The target is a polyhydroxyalkanoic acid system protein from an unclassified member of the Planctomycetaceae, and the sequence used here may be one domain of it. Its binding site centres on a hydrophobic loop, with an arginine-rich helix and a second loop nearby.

Target sequence: MPTIEVSADHQLSATEAAEKLRLFGEKMKEKHGDEVDMIEERWQDHRLDFSLAAKGVTINGELVVTDDHALVRCRLPFAAMLFRGRIERDIQNTLRDALAGTS

The starting design is a helical minibinder of 89 residues: DDEEEEREKRRKKNMKLAKKLVWYMYKLDKKEFFKEARDGLKYLKEEAKKEKDEDIKFFYKFYKKLLKKVKKIAKKEGGYDEEEEEEED

Structure prediction before any mutation:
């Protein structure tokens, strides 16, 4: 099964970074709620297990936050593999924006 | 056999969804679609060379064929109406 692994560095504590990412996720759900559904969202410590769906395609993954970086691993169904590069770039930009505190 | 049957079911599901997603993305932004699709096909081609996974090889061929169809339609849309002629069938 094809996977994406994306990381972004940060200068926060793991707790601060995880909170920023959680708040950013809530903002994104409000902004894109018509296009993307968050099916599963389970925070435990500094780890998020998630499933989201768009246009009938489900993406499952995890986000792990440490004191110096955030790492996303997700598994793409073959139905979305053609757009892997775009998805990877979107995730990377999202992590960087969220951790930079631009909102 | 049971695992092979489940693999085939997942394969068929992904093919149907892939067709829907490809056409959706094409209609959303035709220029960006071909750029992104070309990059995605390159990725799959390289993975098919490294991986022994039959699913990766299968979907590389599947997407290659599907993109030929999309290119053909995009070429005709510079003219018009090929949708109606195809719907006749």
């Amino acid at each position: 099964m094809p996977t994406i692994e994306v990381s972004a560095d940060h200068q926060l504590s793991a707790t601060e970074a995880a909170e920023k990412l959680r708040l950013f996720g809530e903002k994104m759900k409000e902004k894109h709620g018509d296009e993307v559904d968050m099916i599963e969202e389970r925070w435990q410590d500094h780890r998020l297990d998630f499933s989201l769906a768009a246009k009938g395609v489900t993406i499952n993954g995890e986000l792990v936050v440490t004191d110096d970086h955030a790492l996303v691993r997700c598994r793409l169904p073959f139905a979305a593999m053609l757009f892997r590069g775009r998805i990877e770039r979107d995730i990377q930009n999202t992590l960087r924006d969220a951790l930079a505190g631009t909102s | 056999d049971d695992e092979e049957e489940e693999r085939e079911k997942r394969r068929k599901k992904n093919m149907k969804l892939a067709k829907k997603l490809v056409w959706y993305m094409y209609k959303l932004d035709k220029k960006e679609f071909f750029k992104e699709a070309r990059d995605g096909l390159k990725y799959l081609k390289e993975e098919a060379k490294k991986e022994k996974d039959e699913d990766i090889k299968f979907f590389y061929k599947f997407y290659k064929k599907l993109l030929k169809k999309v290119k053909k339609i995009a070429k005709k849309e510079g003219g018009y109406d090929e949708e109606e002629e195809e719907e006749e069938d």

All structures and binding effects here are predictions from computer-generated interfaces, not measurements.

The hydrophobic loop spans target Pro77 to Phe83, the helix carries target Arg84, Arg86 and Arg89, and the second loop includes target Lys55 and Gly56. Three binder helices meet this surface. Each round modifies the working design, the best so far, and residues belong to the binder unless assigned to the target.

## Round 1: Position 56

The predicted effect of replacing Ile56 with Val, judged against the working design, is neutral. Both side chains lie against target Phe78 from helix 3. Valine is one carbon smaller but still branched and nonpolar, which seems enough to preserve the contact. Ile56 stays.

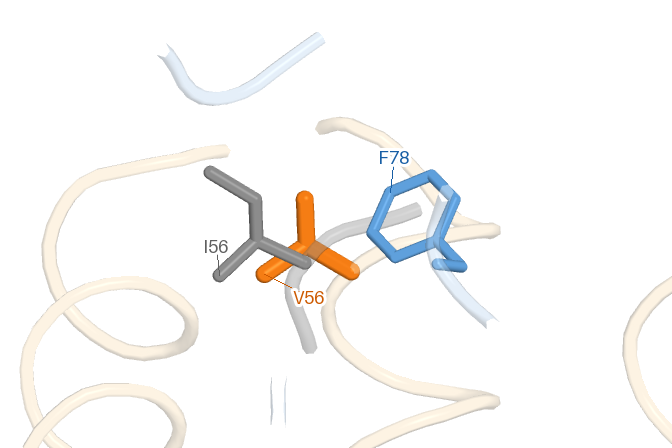
Ile56 to Val is shown beside target Phe78, with the old side chain gray, the new one orange and target residues blue. The close-ups each come from a single predicted structure, whose polar contacts are dashed; the text counts only contacts that most of the models share.

## Round 2: Positions 17 and 36

Incorporating Leu17 to Ile and Glu36 to Asp is expected to boost affinity. In helix 1, Ile17 keeps leucine's contact with target Gly56 and also reaches target Ala79. In helix 2, the shorter Asp36 retains the salt bridge to target Arg86 and adds one to target Arg89, although elsewhere Asn14 stops packing against target Phe78.

Either the added nonpolar contact or the extra charge pairing could help, and this round cannot separate them. Both replacements enter the working design.

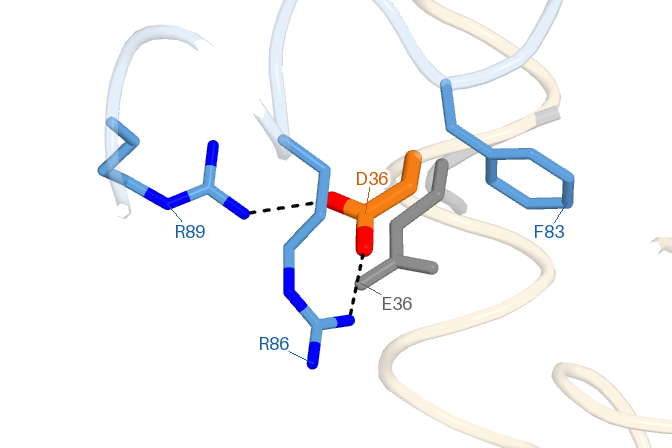
Glu36 to Asp is shown with target Phe83, Arg86 and Arg89.

## Round 3: Position 59

In terms of predicted binding, Phe59 to Asn makes the binder far inferior to the working design. The phenylalanine in helix 3 rests against target Phe78, whereas the small, polar asparagine only grazes it. Asn14 also loses its hydrogen bond and packing with target Ala79, and Ile17 leaves target Gly56. Removing the ring probably unsettles the fit of the whole loop, so Phe59 is kept.

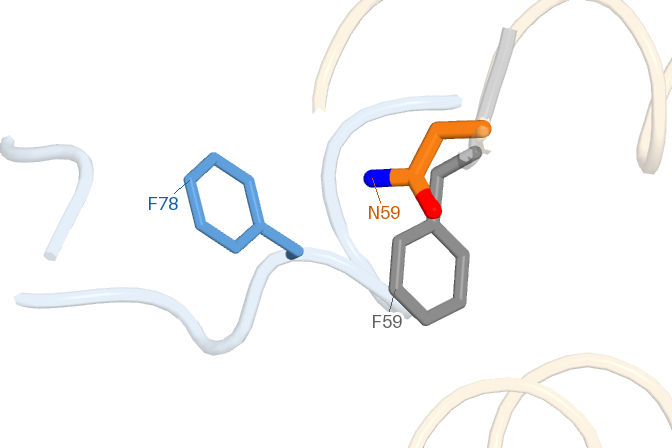
Phe59 to Asn is shown with target Phe78.

## Round 4: Positions 18 and 37

The computed effect of Ala18 to Lys with Ala37 to Trp is a large reduction in binding. The original alanines sit against target Ala79 and Leu82, respectively, but the variant yields no reliable bound structure to inspect. Long or bulky side chains may simply not fit where methyl groups did. Neither replacement can be blamed individually, and neither is adopted.

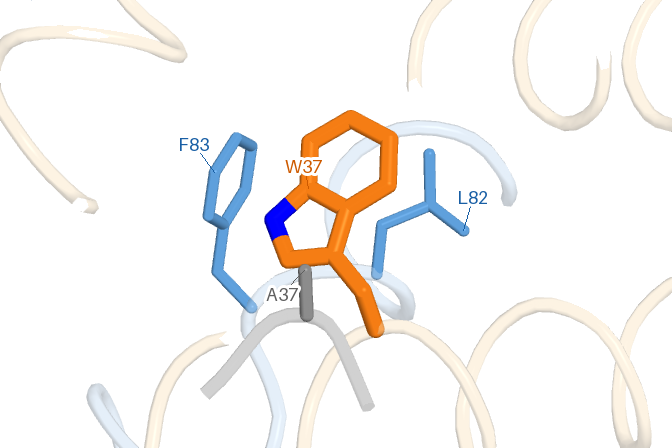
Ala37 to Trp is shown with target Leu82 and Phe83.

## Round 5: Positions 37 and 44

Combining Ala37 to Leu with Leu44 to Asp is predicted to reduce affinity. Leu37 extends from target Leu82 to Phe83, while Asp44 remains beside target Met81, placing a charge against a nonpolar side chain.

Helix 3 picks up contact with target Met81, but Leu21, Phe33 and Tyr43 lose their packing on target Ala80, Phe83 and Met81, respectively. Crowding, the poorly matched charge or both could be responsible. The working design is unchanged.

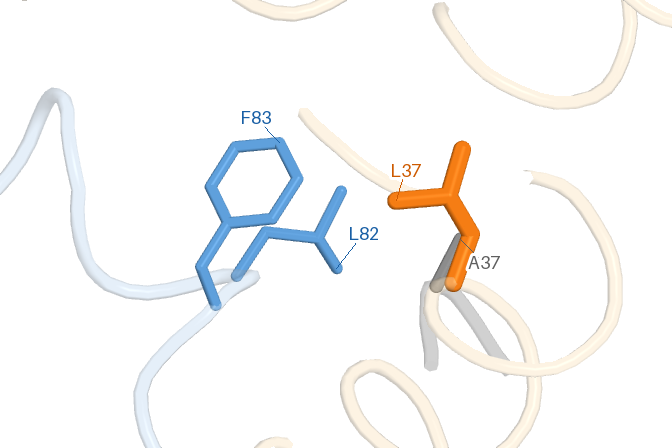
Ala37 to Leu is shown with target Leu82 and Phe83.

## Round 6: Positions 14 and 37

Asn14 to Leu together with Ala37 to Leu leaves the binder far inferior to the working design in modelled binding. Leu14 touches target Phe78, but it has no amide to maintain asparagine's hydrogen bond to the backbone of target Ala79. Leu37 again reaches target Phe83, and Tyr43 again loses target Met81.

The missing hydrogen bond plausibly adds to crowding at position 37, although their shares are unknown. Both replacements are discarded.

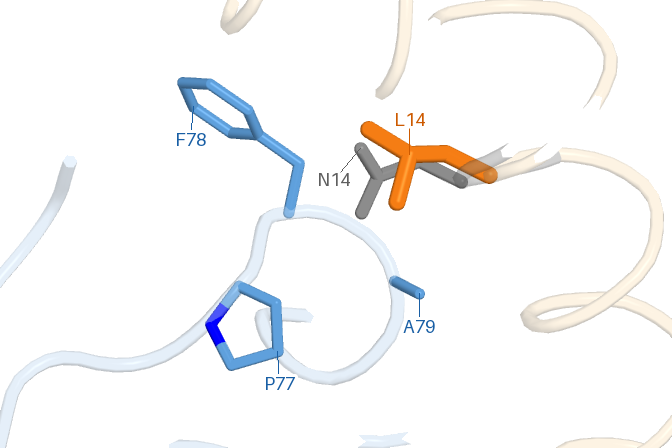
Asn14 to Leu is shown with target Pro77, Phe78 and Ala79.

## Round 7: Position 55

The effect of Asp55 to Glu on predicted binding is negligible. Either acid in helix 3 touches target Phe78, and neither forms a salt bridge with the target. The position apparently has room for an extra methylene group but gains nothing from it. Asp55 remains.

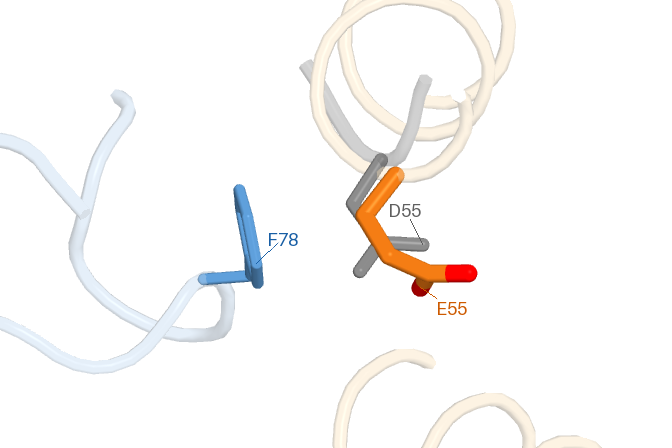
Asp55 to Glu is shown with target Phe78.

## Round 8: Position 18

Incorporating Ala18 to Ile is expected to reduce affinity sharply. Isoleucine still meets target Ala79, but Asn14 loses its hydrogen bond and packing there, and Ile17 loses target Gly56. A new salt bridge between Asp29 and target Arg86 does not compensate.

The branched side chain probably holds helix 1 away from the loop. This single replacement suggests that size at position 18 could also have mattered in round 4. Ala18 is retained.

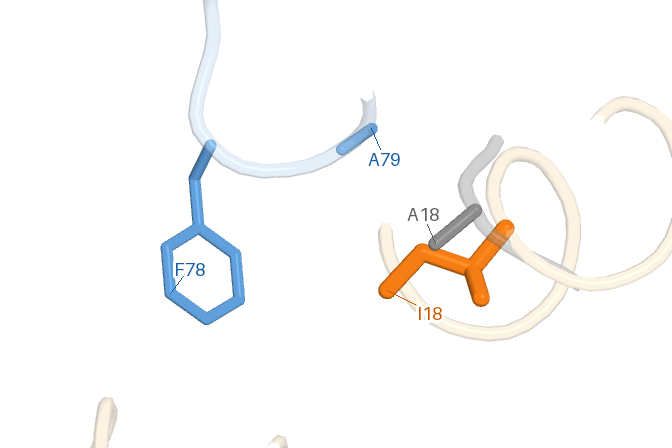
Ala18 to Ile is shown with target Phe78 and Ala79.

## Round 9: Position 63

For predicted binding, Tyr63 to His makes the binder inferior to the working design. From helix 3, tyrosine hydrogen-bonds to the backbone of target Phe78 and Ala79 while lying against target Leu82. Histidine keeps the packing but loses the hydrogen bonds, probably because it cannot reach as far as the tyrosine hydroxyl. Leu44 also shifts from target Met81 to Leu82. Tyr63 stays.

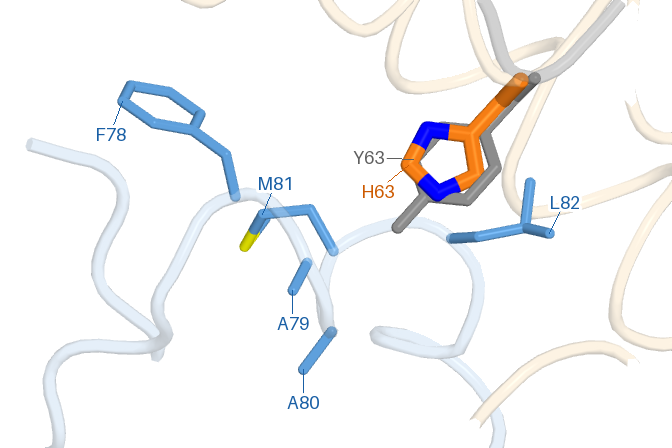
Tyr63 to His is shown with target Phe78 through Leu82.

## Round 10: Positions 24 and 55

The modelled effect of Tyr24 to Pro with Asp55 to Tyr is a large loss of binding. Pro24 still touches target Lys55, and Tyr55 still touches target Phe78. However, Ile17, Ala18 and Leu44 part from target Gly56, Ala79 and Met81, respectively.

Proline lacks the backbone NH that a helix needs and may distort helix 1, though the bulkier Tyr55 could also contribute. The pair is rejected.

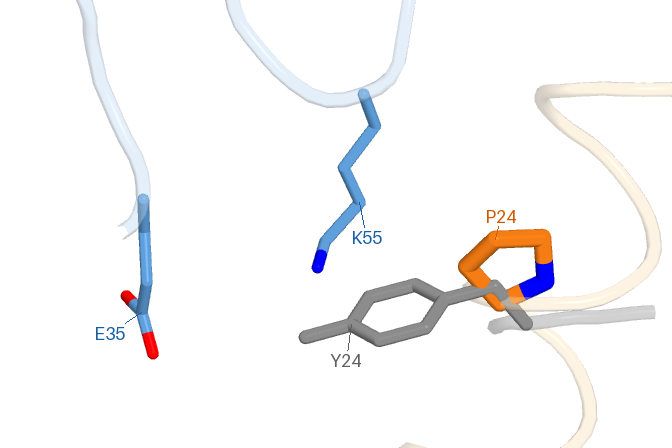
Tyr24 to Pro is shown with target Glu35 and Lys55.

## Round 11: Positions 33 and 63

Introducing Phe33 to Asn and Tyr63 to Ala is predicted to lower affinity greatly. No dependable model of the complex emerges. The replacements remove the ring that meets target Phe83 and the tyrosine that covers target Leu82 and bonds to the loop backbone. Round 9 suggests that losing Tyr63 is costly, but the share due to Phe33 is unresolved. Both aromatic residues are kept.

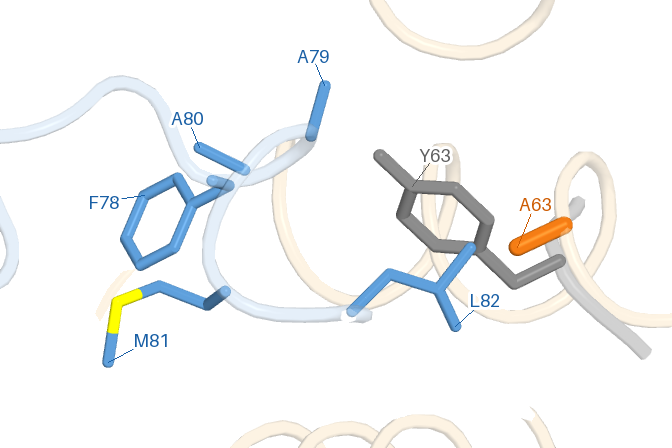
Tyr63 to Ala is shown with target Phe78 through Leu82.

## Round 12: Position 36

In computed binding, Asp36 to Ala leaves the binder on par with the working design. Alanine gives up the salt bridges to target Arg86 and Arg89 and only brushes target Leu82, Phe83 and Arg86, while Asn14 regains contact with target Phe78.

The salt bridges therefore seem dispensable, perhaps because pairing charges barely repays the cost of taking them out of water. This cautions against crediting them for round 2. Asp36 remains.

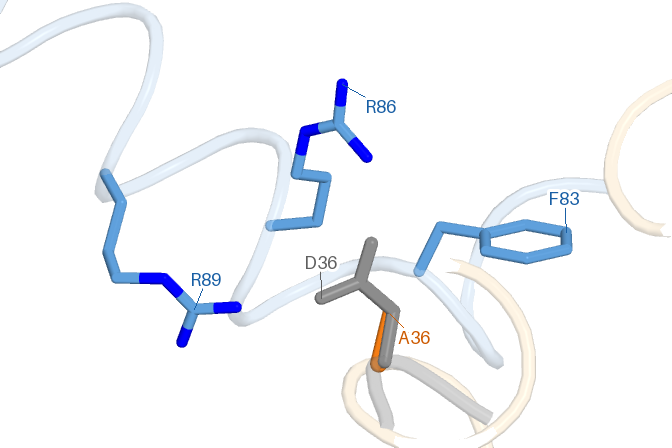
Asp36 to Ala is shown with target Phe83, Arg86 and Arg89.

## Round 13: Position 44

The predicted effect of Leu44 to Thr is neutral. Threonine preserves the contact from helix 2 to target Met81, possibly through its methyl group. A smaller, uncharged polar residue thus appears acceptable here, though this does not establish what the aspartate did in round 5. Leu44 is kept.

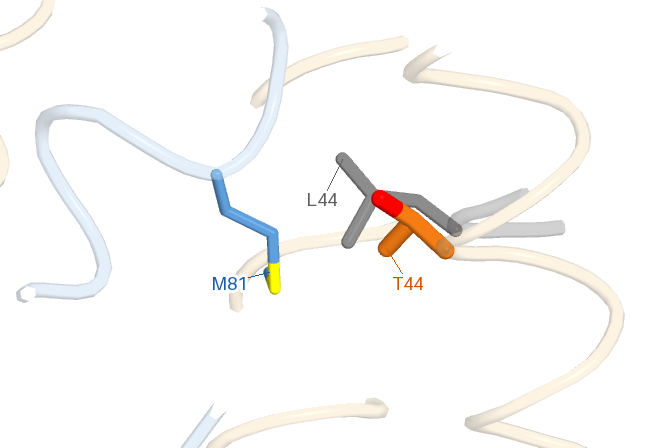
Leu44 to Thr is shown with target Met81.

## Round 14: Position 56

Incorporating Ile56 to Tyr is expected to raise affinity. Tyrosine contacts target Phe78, as isoleucine did, but offers a broad aromatic face. Leu44 now also reaches target Phe78, and Asn14 gains a hydrogen bond to that residue's backbone.

Since valine and isoleucine behave alike here, the benefit may come from a ring that seats the target's phenylalanine better among its neighbours. Tyr56 joins the working design.

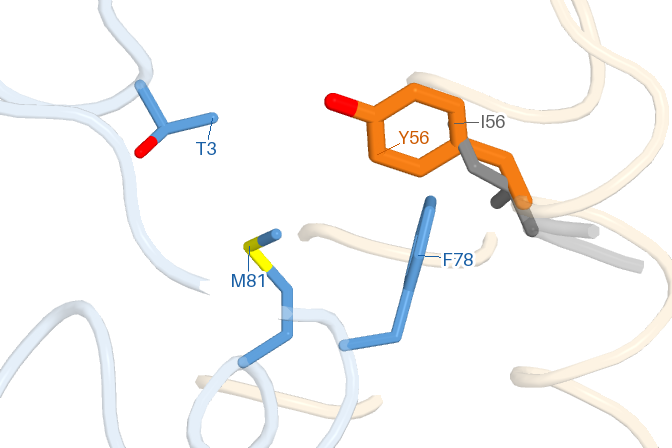
Ile56 to Tyr is shown with target Thr3, Phe78 and Met81.

## Round 15: Position 59

In terms of predicted binding, Phe59 to Tyr makes the binder inferior to the working design. The ring still meets target Phe78, but Asn14 loses its hydrogen bonds to the backbone of target Phe78 and Ala79. The added hydroxyl may disturb a close fit. As in round 3, a change at position 59 is felt at Asn14, and Phe59 stays.

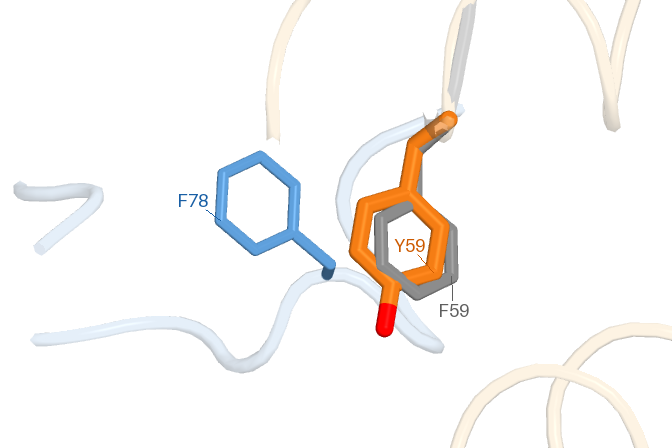
Phe59 to Tyr is shown with target Phe78.

## Round 16: Position 15

The computed effect of Met15 to Glu is a reduction in binding. Neither side chain, in helix 1, makes a persistent contact with the target, so the contacts do not explain this result. Met15 is retained.

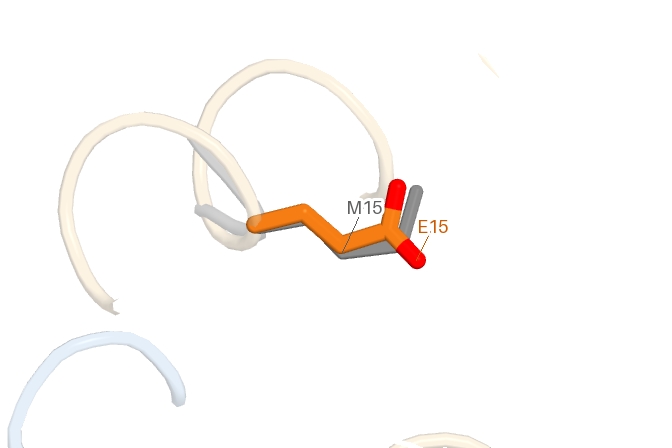
Met15 to Glu is shown, with no target residue close enough to draw.

## Round 17: Positions 51 and 54

Incorporating Glu51 to Ser and Glu54 to Pro is not expected to alter affinity appreciably. Position 51 lies in a loop and position 54 near the start of helix 3, where proline is more easily accommodated than in mid-helix. Neither engages the target steadily before or after, although Tyr43 gains contact with target Thr3. The glutamates stay.

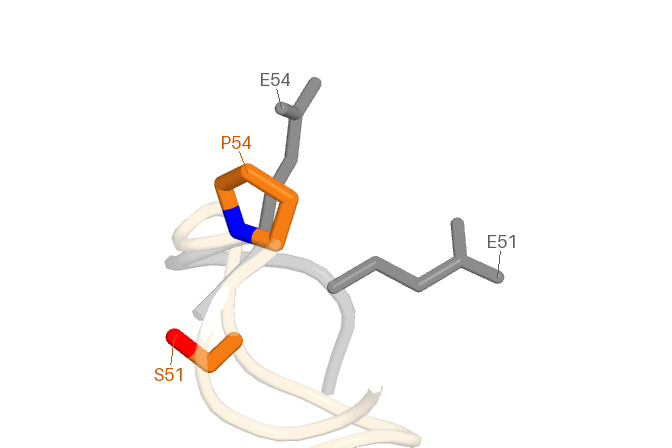
Glu51 to Ser and Glu54 to Pro are shown, with no target residue close enough to draw.

## Round 18: Positions 21 and 59

Leu21 to Asp with Phe59 to Pro makes the binder far inferior to the working design in predicted binding. Leu21 fits against target Ala80 and Phe83, whereas Asp21 only skims target Val57, Ala79 and Phe83. Pro59 touches target Phe78 and Met81, but Asn14 loses its hydrogen bonds to the loop.

A charge facing a hydrophobic patch and a proline within helix 3 are both plausible causes. Neither is carried forward.

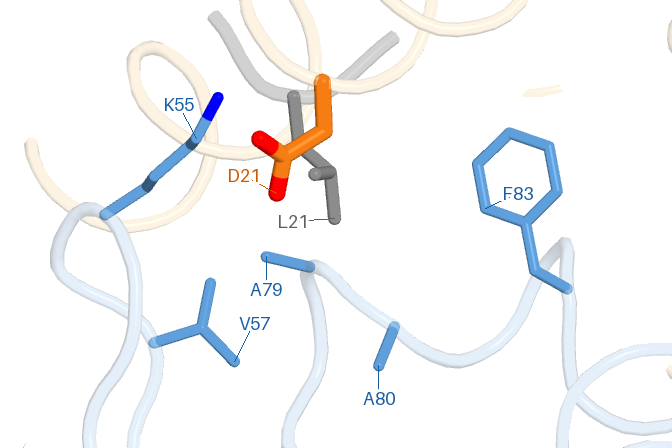
Leu21 to Asp is shown with target Lys55, Val57, Ala79, Ala80 and Phe83.

## Round 19: Positions 32 and 36

The predicted effect of Glu32 to Gln with Asp36 to Gln is weaker binding. Gln32 loses glutamate's faint contact with target Arg86. Gln36 still lies against that arginine but forms no salt bridge with it or with target Arg89.

Because alanine is tolerated at position 36, the lost bridges alone are an unlikely explanation. Removing both negative charges near the arginines, or glutamine's greater bulk, may matter instead. Both acids are kept.

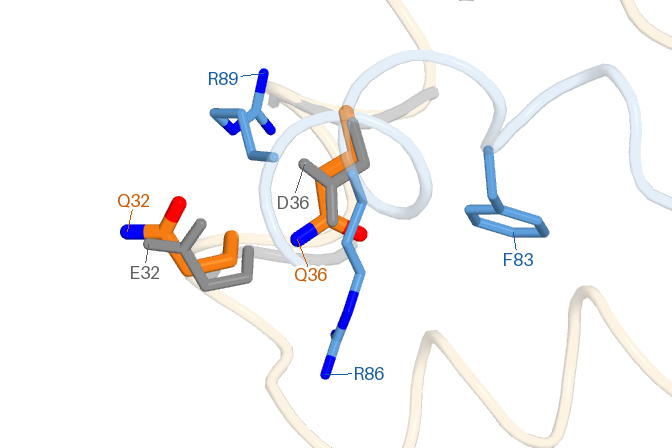
Asp36 to Gln and Glu32 to Gln are shown with target Phe83, Arg86 and Arg89.

## The final design

The best design carries Leu17 to Ile, Glu36 to Asp and Ile56 to Tyr. It is predicted to bind far better than the starting design, and its interface is modelled with confidence.

Final sequence: DDEEEEREKRRKKNMKIAKKLVWYMYKLDKKEFFKDARDGLKYLKEEAKKEKDEDYKFFYKFYKKLLKKVKKIAKKEGGYDEEEEEEED

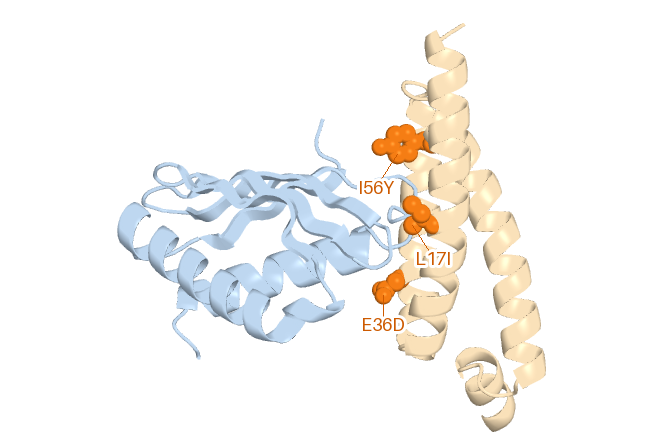
The final complex is shown with the target pale blue, the binder pale orange and side chains that differ from the start as orange spheres.

## What the target asks of a binder

The predictions favor a close, largely nonpolar fit around target Phe78 to Phe83, secured by hydrogen bonds to the loop backbone. Tyr63 and Asn14 supply those bonds, with the evidence for Tyr63 being more direct. Around target Phe78, the preferred side chains are tyrosine at position 56 and phenylalanine at 59, where even an added hydroxyl is unfavorable.

Position 18 favors a small residue against target Ala79. Position 37 probably does too, against target Leu82, although it is changed only in pairs. Paired replacements likewise support keeping Ile17, Leu21 and Phe33 hydrophobic. Some negative charge near target Arg86 and Arg89 appears useful, though the Asp36 salt bridges are not required. Position 44 accepts threonine, and position 55 accepts either acid.

The predictions argue against crowding the alanine positions, placing charges against the hydrophobic loop, putting proline in mid-helix and disturbing the hydrogen bonds to the target backbone.